Engineer: The target is a phage tail assembly protein from Aeromonas, and the sequence we have may be only one domain of it. The binder is a nanobody of 115 residues, numbered straight along the chain.
Target sequence: MSMKHQLRKPIQAHGEEIELLDMREPTGADIRELGLPYRINPEDSTIIVDARVVAKYISSLGAIPSSSVDQLSGGDFSALSMAVVGFFGNAE
Starting nanobody: QVQLQESGGGLVQAGGSLRLSCAVSGITVSSAVMYWYRQAPGKQRELVAIIDGDGTTMYADSAKGRFTISRDNTKNTVYLQMDNLKPEDTAVYYCNAFAGLRLYWGQGTQVTVSS

Here is the predicted structure of the unmutated complex.
């Protein structure tokens, strides 16, 4: 199972320009290696998304180098961040 | 109080269509990231579709080409149009919202696709 995102701005990955990022679902191994992409604020129970960890998930799940993740527009990074968060929403 | 109420589920024959609705109160759907999930008997809940605040959509590979997420900001409602339904689409479908750094869940609506 994977989530697909049509990039607003193409990026360079593996020597090619890509316009579609296809992210696989994370596994327990991904969580052990990368940690959780969020934490819970204990004072008000809000979810604080950690962009640094999210970037690692985008790289790993999307099978692109971290340098390619650095090329994402803010809008594309934001959309992909919400997909990463969504993968963890099914734990409830 | 944030509330999400799914509706539109039911029994449909394979190849048929259904439109699910998620009526939202307490938050504005255009300011939220809205999700559809589904959970089949004996399986983990899986992410199906996303629509973010600016209208960007994303789909699971199992849904792409058959399902369409949309919203009506005047009705504060999110939809999942499901076409060419298959028995493996049988599941409880859940609406979810991420807004104000919090997640909110609906109660779910049952979709059953007979062969």
């Amino acid at each position: 199972m994977s989530m697909k995102h049509q990039l607003r701005k193409p990026i360079q990955a593996h020597g090619e320009e890509i316009e579609l990022l296809d992210m696989r679902e994370p596994t327990g191994a991904d969580i052990r290696e990368l940690g959780l992409p969020y934490r819970i604020n204990p004072e008000d129970s809000t979810i604080i998304v950690d962009a640094r960890v999210v970037a690692k998930y985008i790289s790993s799940l999307g099978a692109i180098p971290s340098s390619s993740v650095d090329q994402l527009s803010g809008g594309d990074f934001s959309a992909l961040s919400m997909a990463v968060v969504g993968f963890f929403g099914n734990a409830e | 109080q944030v509330q999400l109420q799914e509706s539109g589920g039911g029994l449909v024959q394979a190849g048929g269509s259904l439109r699910l609705s998620c009526a939202v109160s307490g938050i504005t759907v255009s300011s939220a990231v809205m999700y559809w999930y589904r959970q089949a008997p004996g399986k983990q809940r899986e992410l199906v579709a996303i629509i973010d605040g600016d209208g960007t959509t994303m789909y699971a590979d199992s849904a792409k080409g058959r399902f369409t997420i949309s919203r009506d900001n005047t009705k504060n409602t999110v939809y999942l149009q499901m076409d060419n339904l298959k028995p493996e689409d049988t599941a409880v479908y859940y609406c979810n919202a991420f807004a104000g750094l919090r997640l909110y869940w609906g109660q779910g609506t049952q979709v059953t696709v007979s062969s």
Which part of the target does the nanobody sit on?

Analyst: On a mostly greasy surface built from three pieces of the target: a helix running from A79 to F87, the strands S2 to H5 and S45 to I48, and the loop from G89 to the end. Charge is sparse, mainly R8, K4 and D44. The structures here are modelled, and so is every statement about binding: these are computed expectations, not laboratory results.

In the starting model, the nanobody's V33, Y35 and F98 lie against the target's M82, with F98 also reaching I47 and V49. M58 rests on H5 and A79, and I50 on M3 and A83. At the polar edge, D54 forms a salt bridge with R8, and R102's side chain hydrogen-bonds to the backbone of D44. Y59, D61 and L101 pair with target strands through their backbones.

Engineer: The first candidate carries Y35R/R102G, one swap in CDR1 and one in CDR3. Is the pair likely to be harmful to binding?

Analyst: Yes, likely very harmful, by the prediction. In the starting design, Y35 hydrogen-bonds to the backbone of the target's M82 and packs against G86, while R102 reaches D44 and T46. With both changed, the model finds no dependable placement, so there are no new contacts to read. A charged arginine probably suits the greasy ground by M82 poorly, but the two swaps came together and the blame can't be divided. The starting design stays the best design so far.

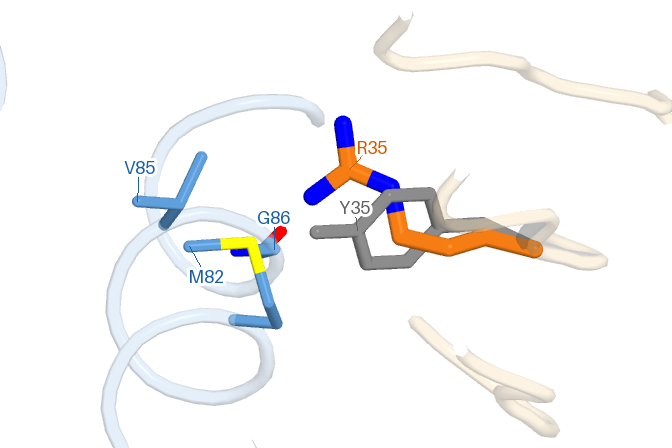
Close-up of Y35R, laid onto the earlier design's pose, with the old side chain in gray, the new one in orange and the target's M82, V85 and G86 in blue. Throughout, dashed lines are the polar contacts of just the one model drawn; only those that persist from model to model count as bonds in the text.

Engineer: Next is G100N, in CDR3. Does it cost us anything in binding to the target?

Analyst: No, it is predicted to gain binding, by a clear margin. The contacts don't say why: G100 only grazes the target's T46, and N100 does no more than that. Asparagine is less flexible than glycine, which might steady the loop, but that is a guess. G100N is carried forward.

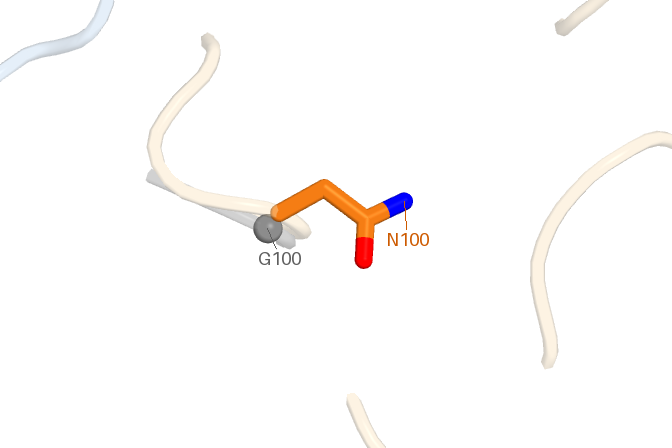
Close-up of G100N, with no target residue near enough to be drawn.

Engineer: On top of that, a candidate with V33L/F98L, in CDR1 and CDR3. Should I expect the pair to leave binding to the target intact, or change it?

Analyst: Change it, much for the worse, according to the model. Before the swaps, V33 packs on the target's M82, and F98 covers both I47 and M82. Afterwards the predicted pose can't be trusted, so the new leucines have no contacts worth quoting. Both swaps alter the shape of the greasy surface facing M82, which may be the trouble, though this candidate can't say which matters more. The best design so far keeps V33 and F98.

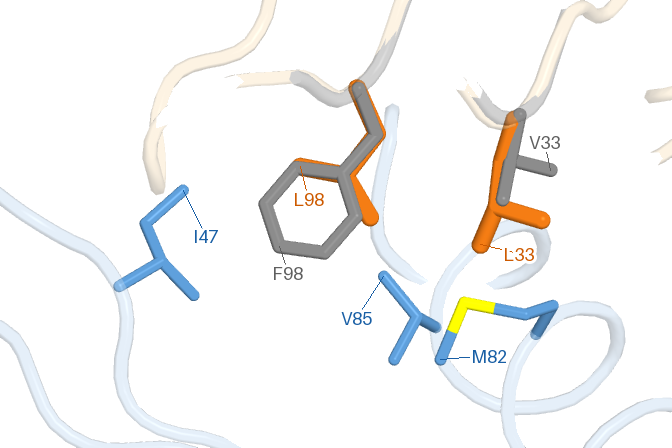
Close-up of F98L and V33L, laid onto the earlier design's pose, with the target's I47, M82 and V85.

Engineer: Then M58G, in CDR2. Is it likely to be harmful to binding?

Analyst: Yes, and the predicted harm is large. M58 lays a long, greasy side chain over the target's H5 and A79. Glycine has no side chain to put there, and the model loses its grip on where the nanobody sits. The likely reason is simply that lost greasy contact. M58 stays.

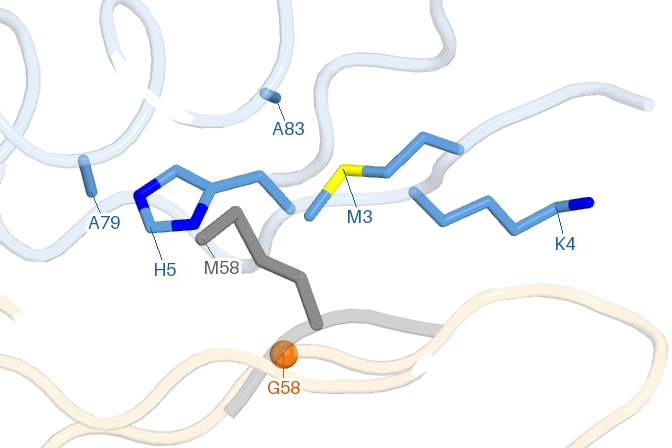
Close-up of M58G, with the target's M3, K4, H5, A79 and A83.

Engineer: L103F, in CDR3. Any cost in binding to the target?

Analyst: No cost; binding is predicted to hold about level. L103 packs on the target's I47, and the larger F103 covers I47 and V85. Elsewhere, the binder's W105 picks up N90 while R102 lets go of T46. The extra greasy contact may be offset by such shifts. With no predicted gain, the best design so far still has L103.

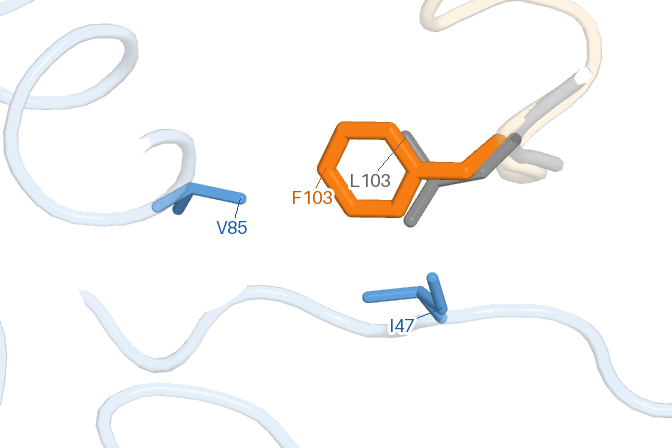
Close-up of L103F, with the target's I47 and V85.

Engineer: A32S, in CDR1. Should I expect it to leave binding to the target intact, or change it?

Analyst: Leave it intact, as far as the prediction can tell. Neither A32 nor S32 has a lasting contact with the target, and the two side chains are close in size, so little was at stake. W105 gains a contact with the target's A91, without a visible benefit. The swap isn't kept.

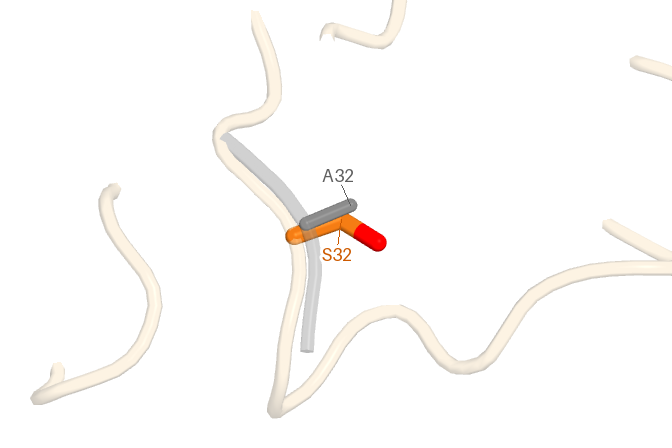
Close-up of A32S, with no target residue near enough to be drawn.

Engineer: L101I, in CDR3, trades one greasy side chain for another of the same size. Is it likely to be harmful to binding?

Analyst: Yes, likely very harmful, in the model's ranking. The contacts don't explain it. L101 packs on the target's T46 and pairs backbone to backbone with I47, and I101 is modelled doing exactly the same. Isoleucine branches closer to the backbone, which could strain the loop, but nothing in the contacts confirms that. L101 remains.

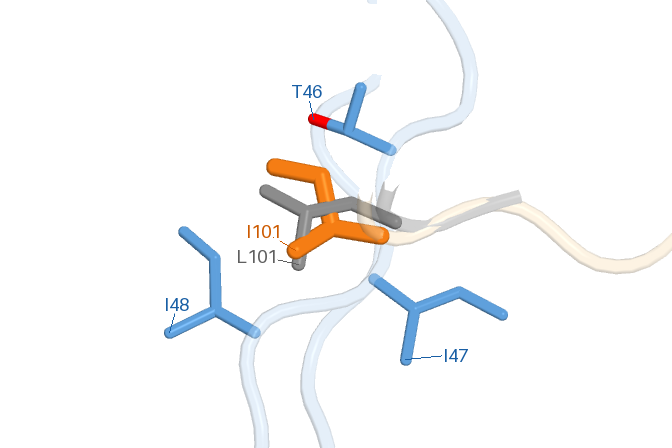
Close-up of L101I, with the target's T46, I47 and I48.

Engineer: Y59L, in CDR2. Does it cost us anything in binding to the target?

Analyst: No cost; binding is expected to hold. Y59 meets the target through its backbone, paired with the backbone of K4, and L59 keeps that pairing. The side chain therefore seems to matter little. M58 also gains a contact with A83, but the candidate ranks level, and Y59 stays.

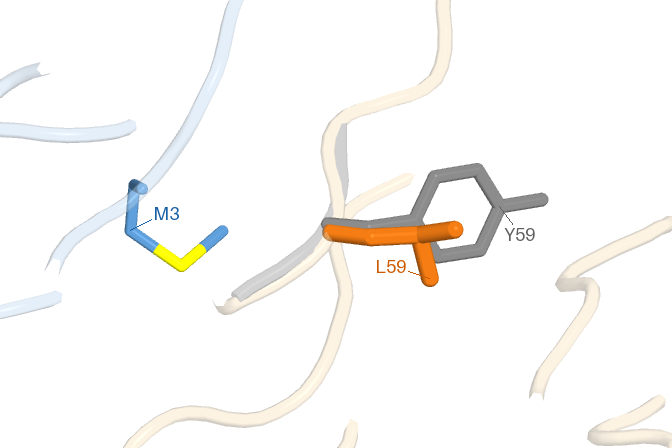
Close-up of Y59L, with the target's M3.

Engineer: Now F98L by itself, without the change at V33. Should I expect it to leave binding to the target intact, or change it?

Analyst: Change it, for the worse, on the computed ranking. F98 packs on the target's I47 and M82; L98 only brushes M82. Leucine is smaller and has no ring, so it probably fills the space less well. The predicted loss is plain but smaller than for V33L/F98L, which suggests that V33L added harm of its own in that pair. F98 stays.

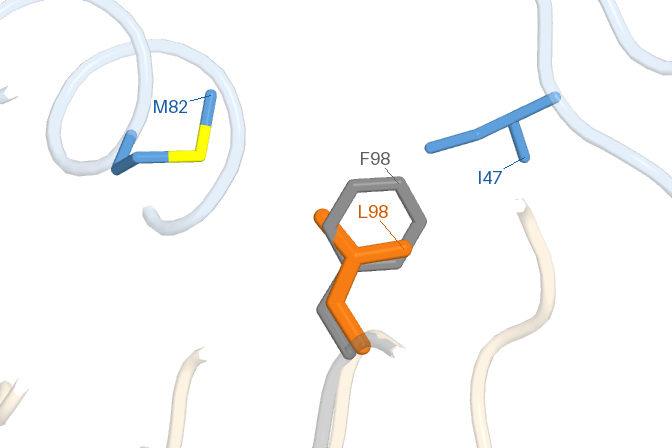
Close-up of F98L, with the target's I47 and M82.

Engineer: D52F, in CDR2, puts a large aromatic where there was a small acid. Is it likely to be harmful to binding?

Analyst: Yes, likely harmful, the prediction says, even though the contacts grow. D52 just grazes the target's A79, whereas F52 packs on A79 and M82, and M58 gains A83. More greasy contact doesn't bring a better ranking here. The ring may be too bulky for this spot, but the contacts alone don't show it. D52 stays.

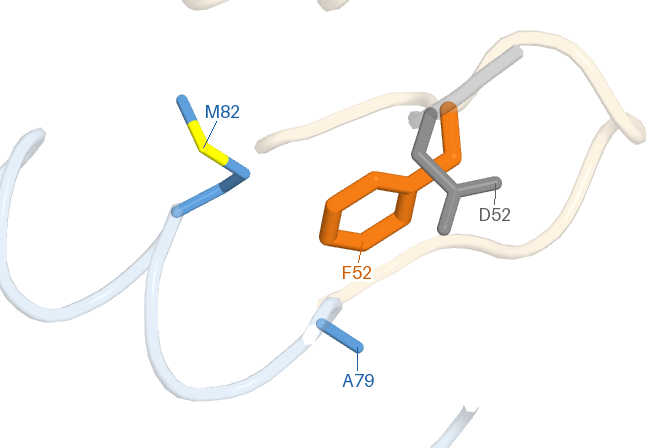
Close-up of D52F, with the target's A79 and M82.

Engineer: Back to CDR3 with F98W. Does it cost us anything in binding to the target?

Analyst: No cost; the model has binding holding level. F98 packs on the target's I47 and M82, and W98 packs on I47 and V49 instead. Tryptophan is also large and aromatic, which is probably why it can stand in where leucine falls short. It offers no predicted advantage, so F98 is kept.

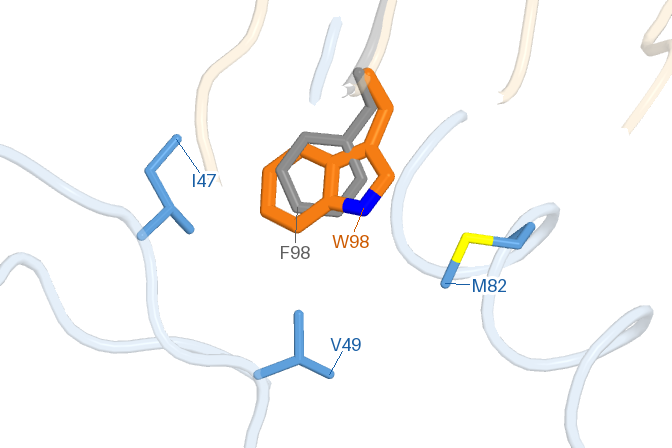
Close-up of F98W, with the target's I47, V49 and M82.

Engineer: F98R, at the same position. Should I expect it to leave binding to the target intact, or change it?

Analyst: Change it, much for the worse, by prediction. F98's contacts with I47 and M82 give way to a model with no reliable placement at all. Arginine is long enough to reach, but it carries a charge, and the target's I47, V49 and M82 offer nothing to pair with it. That mismatch is the likely reason. F98 remains.

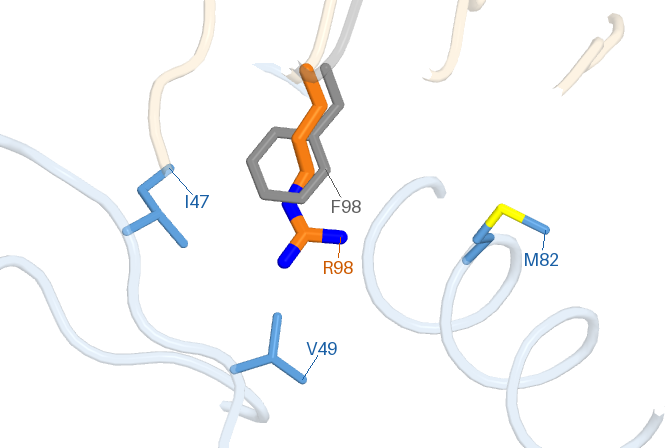
Close-up of F98R, with the target's I47, V49 and M82.

Engineer: L101Q, also in CDR3, swaps a greasy side chain for a polar one. Is it likely to be harmful to binding?

Analyst: No, likely beneficial, and the predicted gain is plain. Yet the listed contacts are unchanged: Q101, like L101, packs on the target's T46 and pairs with I47 through the backbone. A polar side chain may be more at ease beside T46, itself polar, but that is only an inference. L101Q joins G100N in the best design so far.

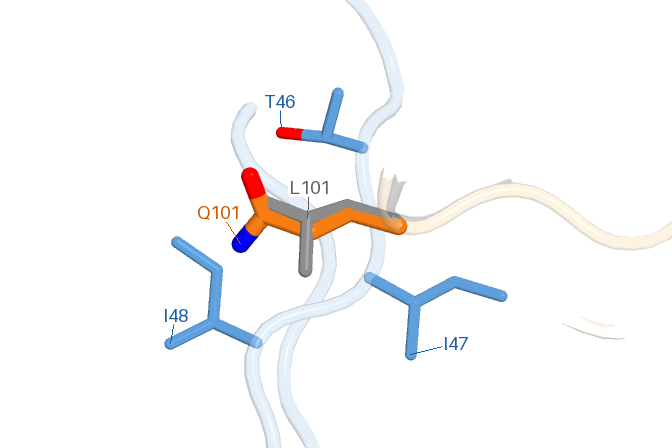
Close-up of L101Q, with the target's T46, I47 and I48.

Engineer: With those two in place, the next candidate adds D52T/L103F, in CDR2 and CDR3. Does the pair cost us anything in binding to the target?

Analyst: No, it is predicted to gain binding, clearly. D52 barely meets the target's R8 and A79, and T52 has no lasting contact. F103 does more than L103, covering I47, V85 and G89 rather than I47 alone, while F98 loses V49. The added greasy contact could help, but L103F alone ranked level in an earlier background, and D52T was never tried alone. The credit belongs to the pair, and both swaps are carried forward.

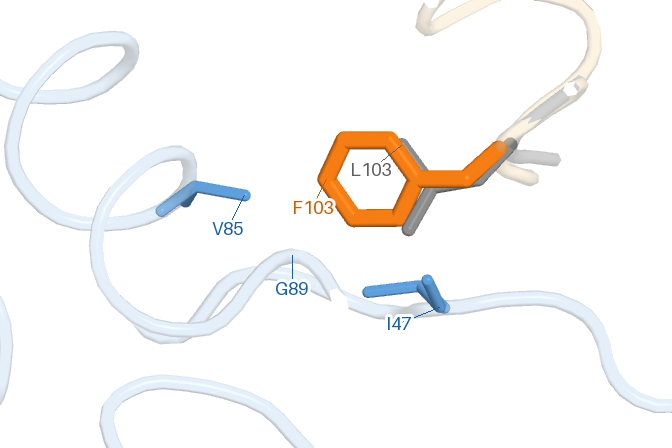
Close-up of L103F, with the target's I47, V85 and G89.

Engineer: M58I, in CDR2. Should I expect it to leave binding to the target intact, or change it?

Analyst: Leave it intact, on the model's reckoning. M58 packs on the target's H5 and A79, and I58 covers those two plus M3. W105, meanwhile, loses its hydrogen bond to the backbone of N90 and its packing on A91. Isoleucine is still a sizeable greasy side chain, probably what glycine lacked here. M58 stays, since nothing is gained.

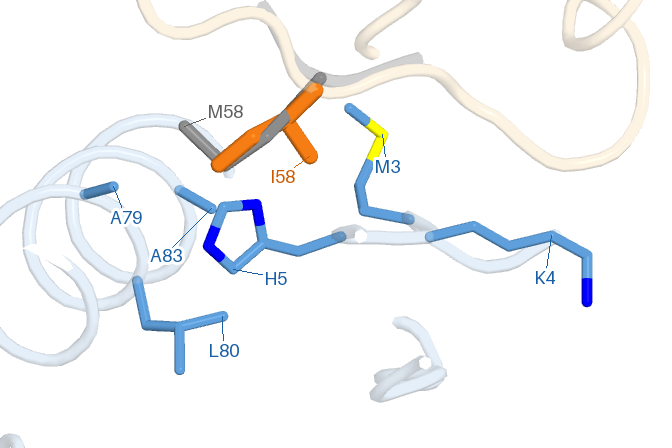
Close-up of M58I, with the target's M3, K4, H5, A79, L80 and A83.

Engineer: Y59F, also in CDR2. Is it likely to be harmful to binding?

Analyst: No, likely neutral, by the prediction. F59 keeps the backbone pairing with the target's K4, just as L59 did, so losing the tyrosine's hydroxyl seems to cost nothing. R45 gains packing on N90, with no change in rank. Y59 is retained.

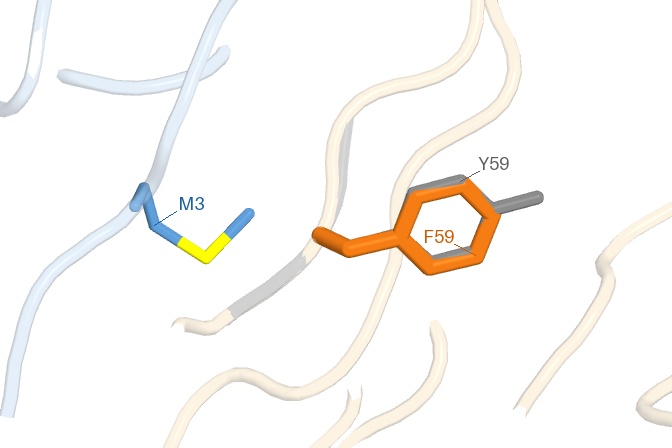
Close-up of Y59F, with the target's M3.

Engineer: Y35F, in CDR1, takes away only a hydroxyl. Does it cost us anything in binding to the target?

Analyst: No cost; binding is modelled as holding, though a hydrogen bond goes. Y35 bonds to the backbone of the target's M82 and packs on M82 and G86. F35 keeps only the packing on G86. Y37 gains G89, while W105 loses its contacts with N90. The aromatic ring is probably worth more here than the hydroxyl. Y35 stays in the best design so far.

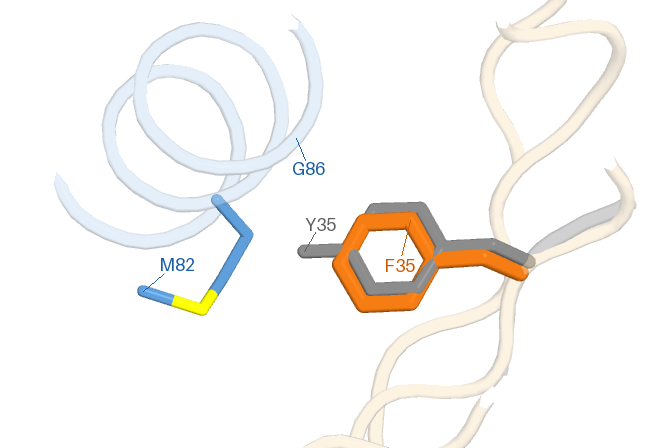
Close-up of Y35F, with the target's M82 and G86.

Engineer: The same swap with a second one, Y35F/F103H, in CDR1 and CDR3. Should I expect the pair to leave binding to the target intact, or change it?

Analyst: Leave it intact, again as a prediction. F35 packs on the target's G86, as before. F103 covers I47, V85 and G89, but H103 holds only G89, while F98 picks up V85. That shift may make up for part of the loss. Since Y35F alone was level too, histidine at 103 looks tolerable, but no better. Neither swap is kept.

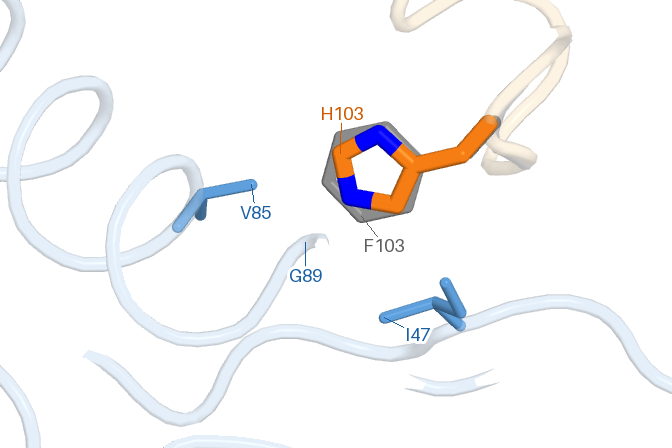
Close-up of F103H, with the target's I47, V85 and G89.

Engineer: And Y35G, in CDR1. Is it likely to be harmful to binding?

Analyst: Yes, likely very harmful, the model says. Y35's hydrogen bond to M82 and its packing on M82 and G86 have no replacement, and the predicted pose falls apart. Phenylalanine survived here without the hydroxyl, so the missing ring is the likelier cause. Y35 stays.

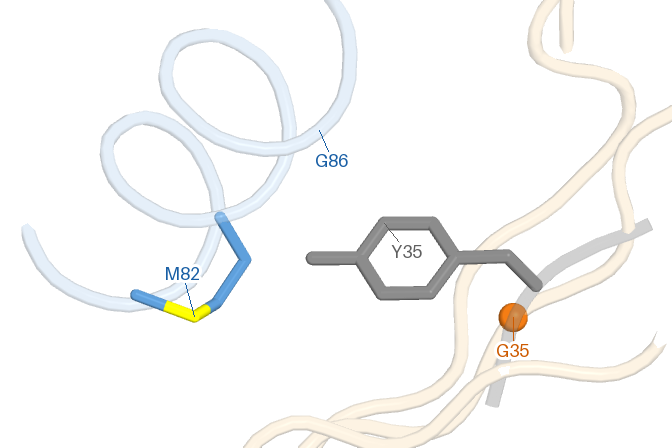
Close-up of Y35G, with the target's M82 and G86.

Engineer: Which design comes out on top, then?

Analyst: The one carrying G100N, L101Q, D52T and L103F. It is predicted to bind far better than the starting design, and its modelled pose is a confident one.
Final nanobody: QVQLQESGGGLVQAGGSLRLSCAVSGITVSSAVMYWYRQAPGKQRELVAIITGDGTTMYADSAKGRFTISRDNTKNTVYLQMDNLKPEDTAVYYCNAFANQRFYWGQGTQVTVSS

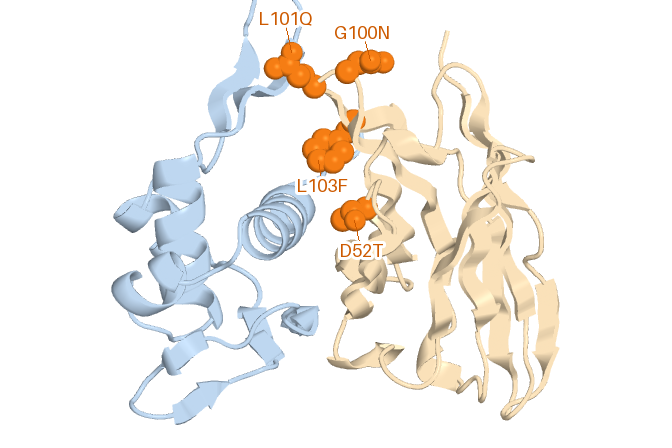
The whole final complex, with the target in pale blue, the nanobody in pale orange and the side chains that differ from the start as orange spheres.

Engineer: What does this target want from a binder?

Analyst: The predictions favor large, greasy side chains over the middle of the site. Position 98, facing I47 and M82, wants a big aromatic: phenylalanine or tryptophan serves, leucine is weaker and arginine fails. Position 35, by M82 and G86, wants an aromatic ring, with or without the hydroxyl; glycine fails, and arginine failed alongside R102G. Position 58, over H5 and A79, accepts methionine or isoleucine but not glycine. V33 is best left alone, since V33L seemed to deepen the harm beside F98L.

Other positions are more forgiving or harder to read. At 59 the backbone does the work, so tyrosine, phenylalanine and leucine rank alike. Position 103 tolerates leucine or phenylalanine, and apparently histidine. At 100, asparagine is favored over glycine, and at 101 glutamine over leucine, with isoleucine to be avoided; the contacts explain none of this. At 52, avoid phenylalanine; threonine did well, but only together with L103F.

The polar edge is mostly untested. D54 and T56 hold R8 in the final model, and R102 holds D44, so keeping them is the cautious choice. Above all, avoid placing a charge against the greasy centre or stripping its side chains back to glycine.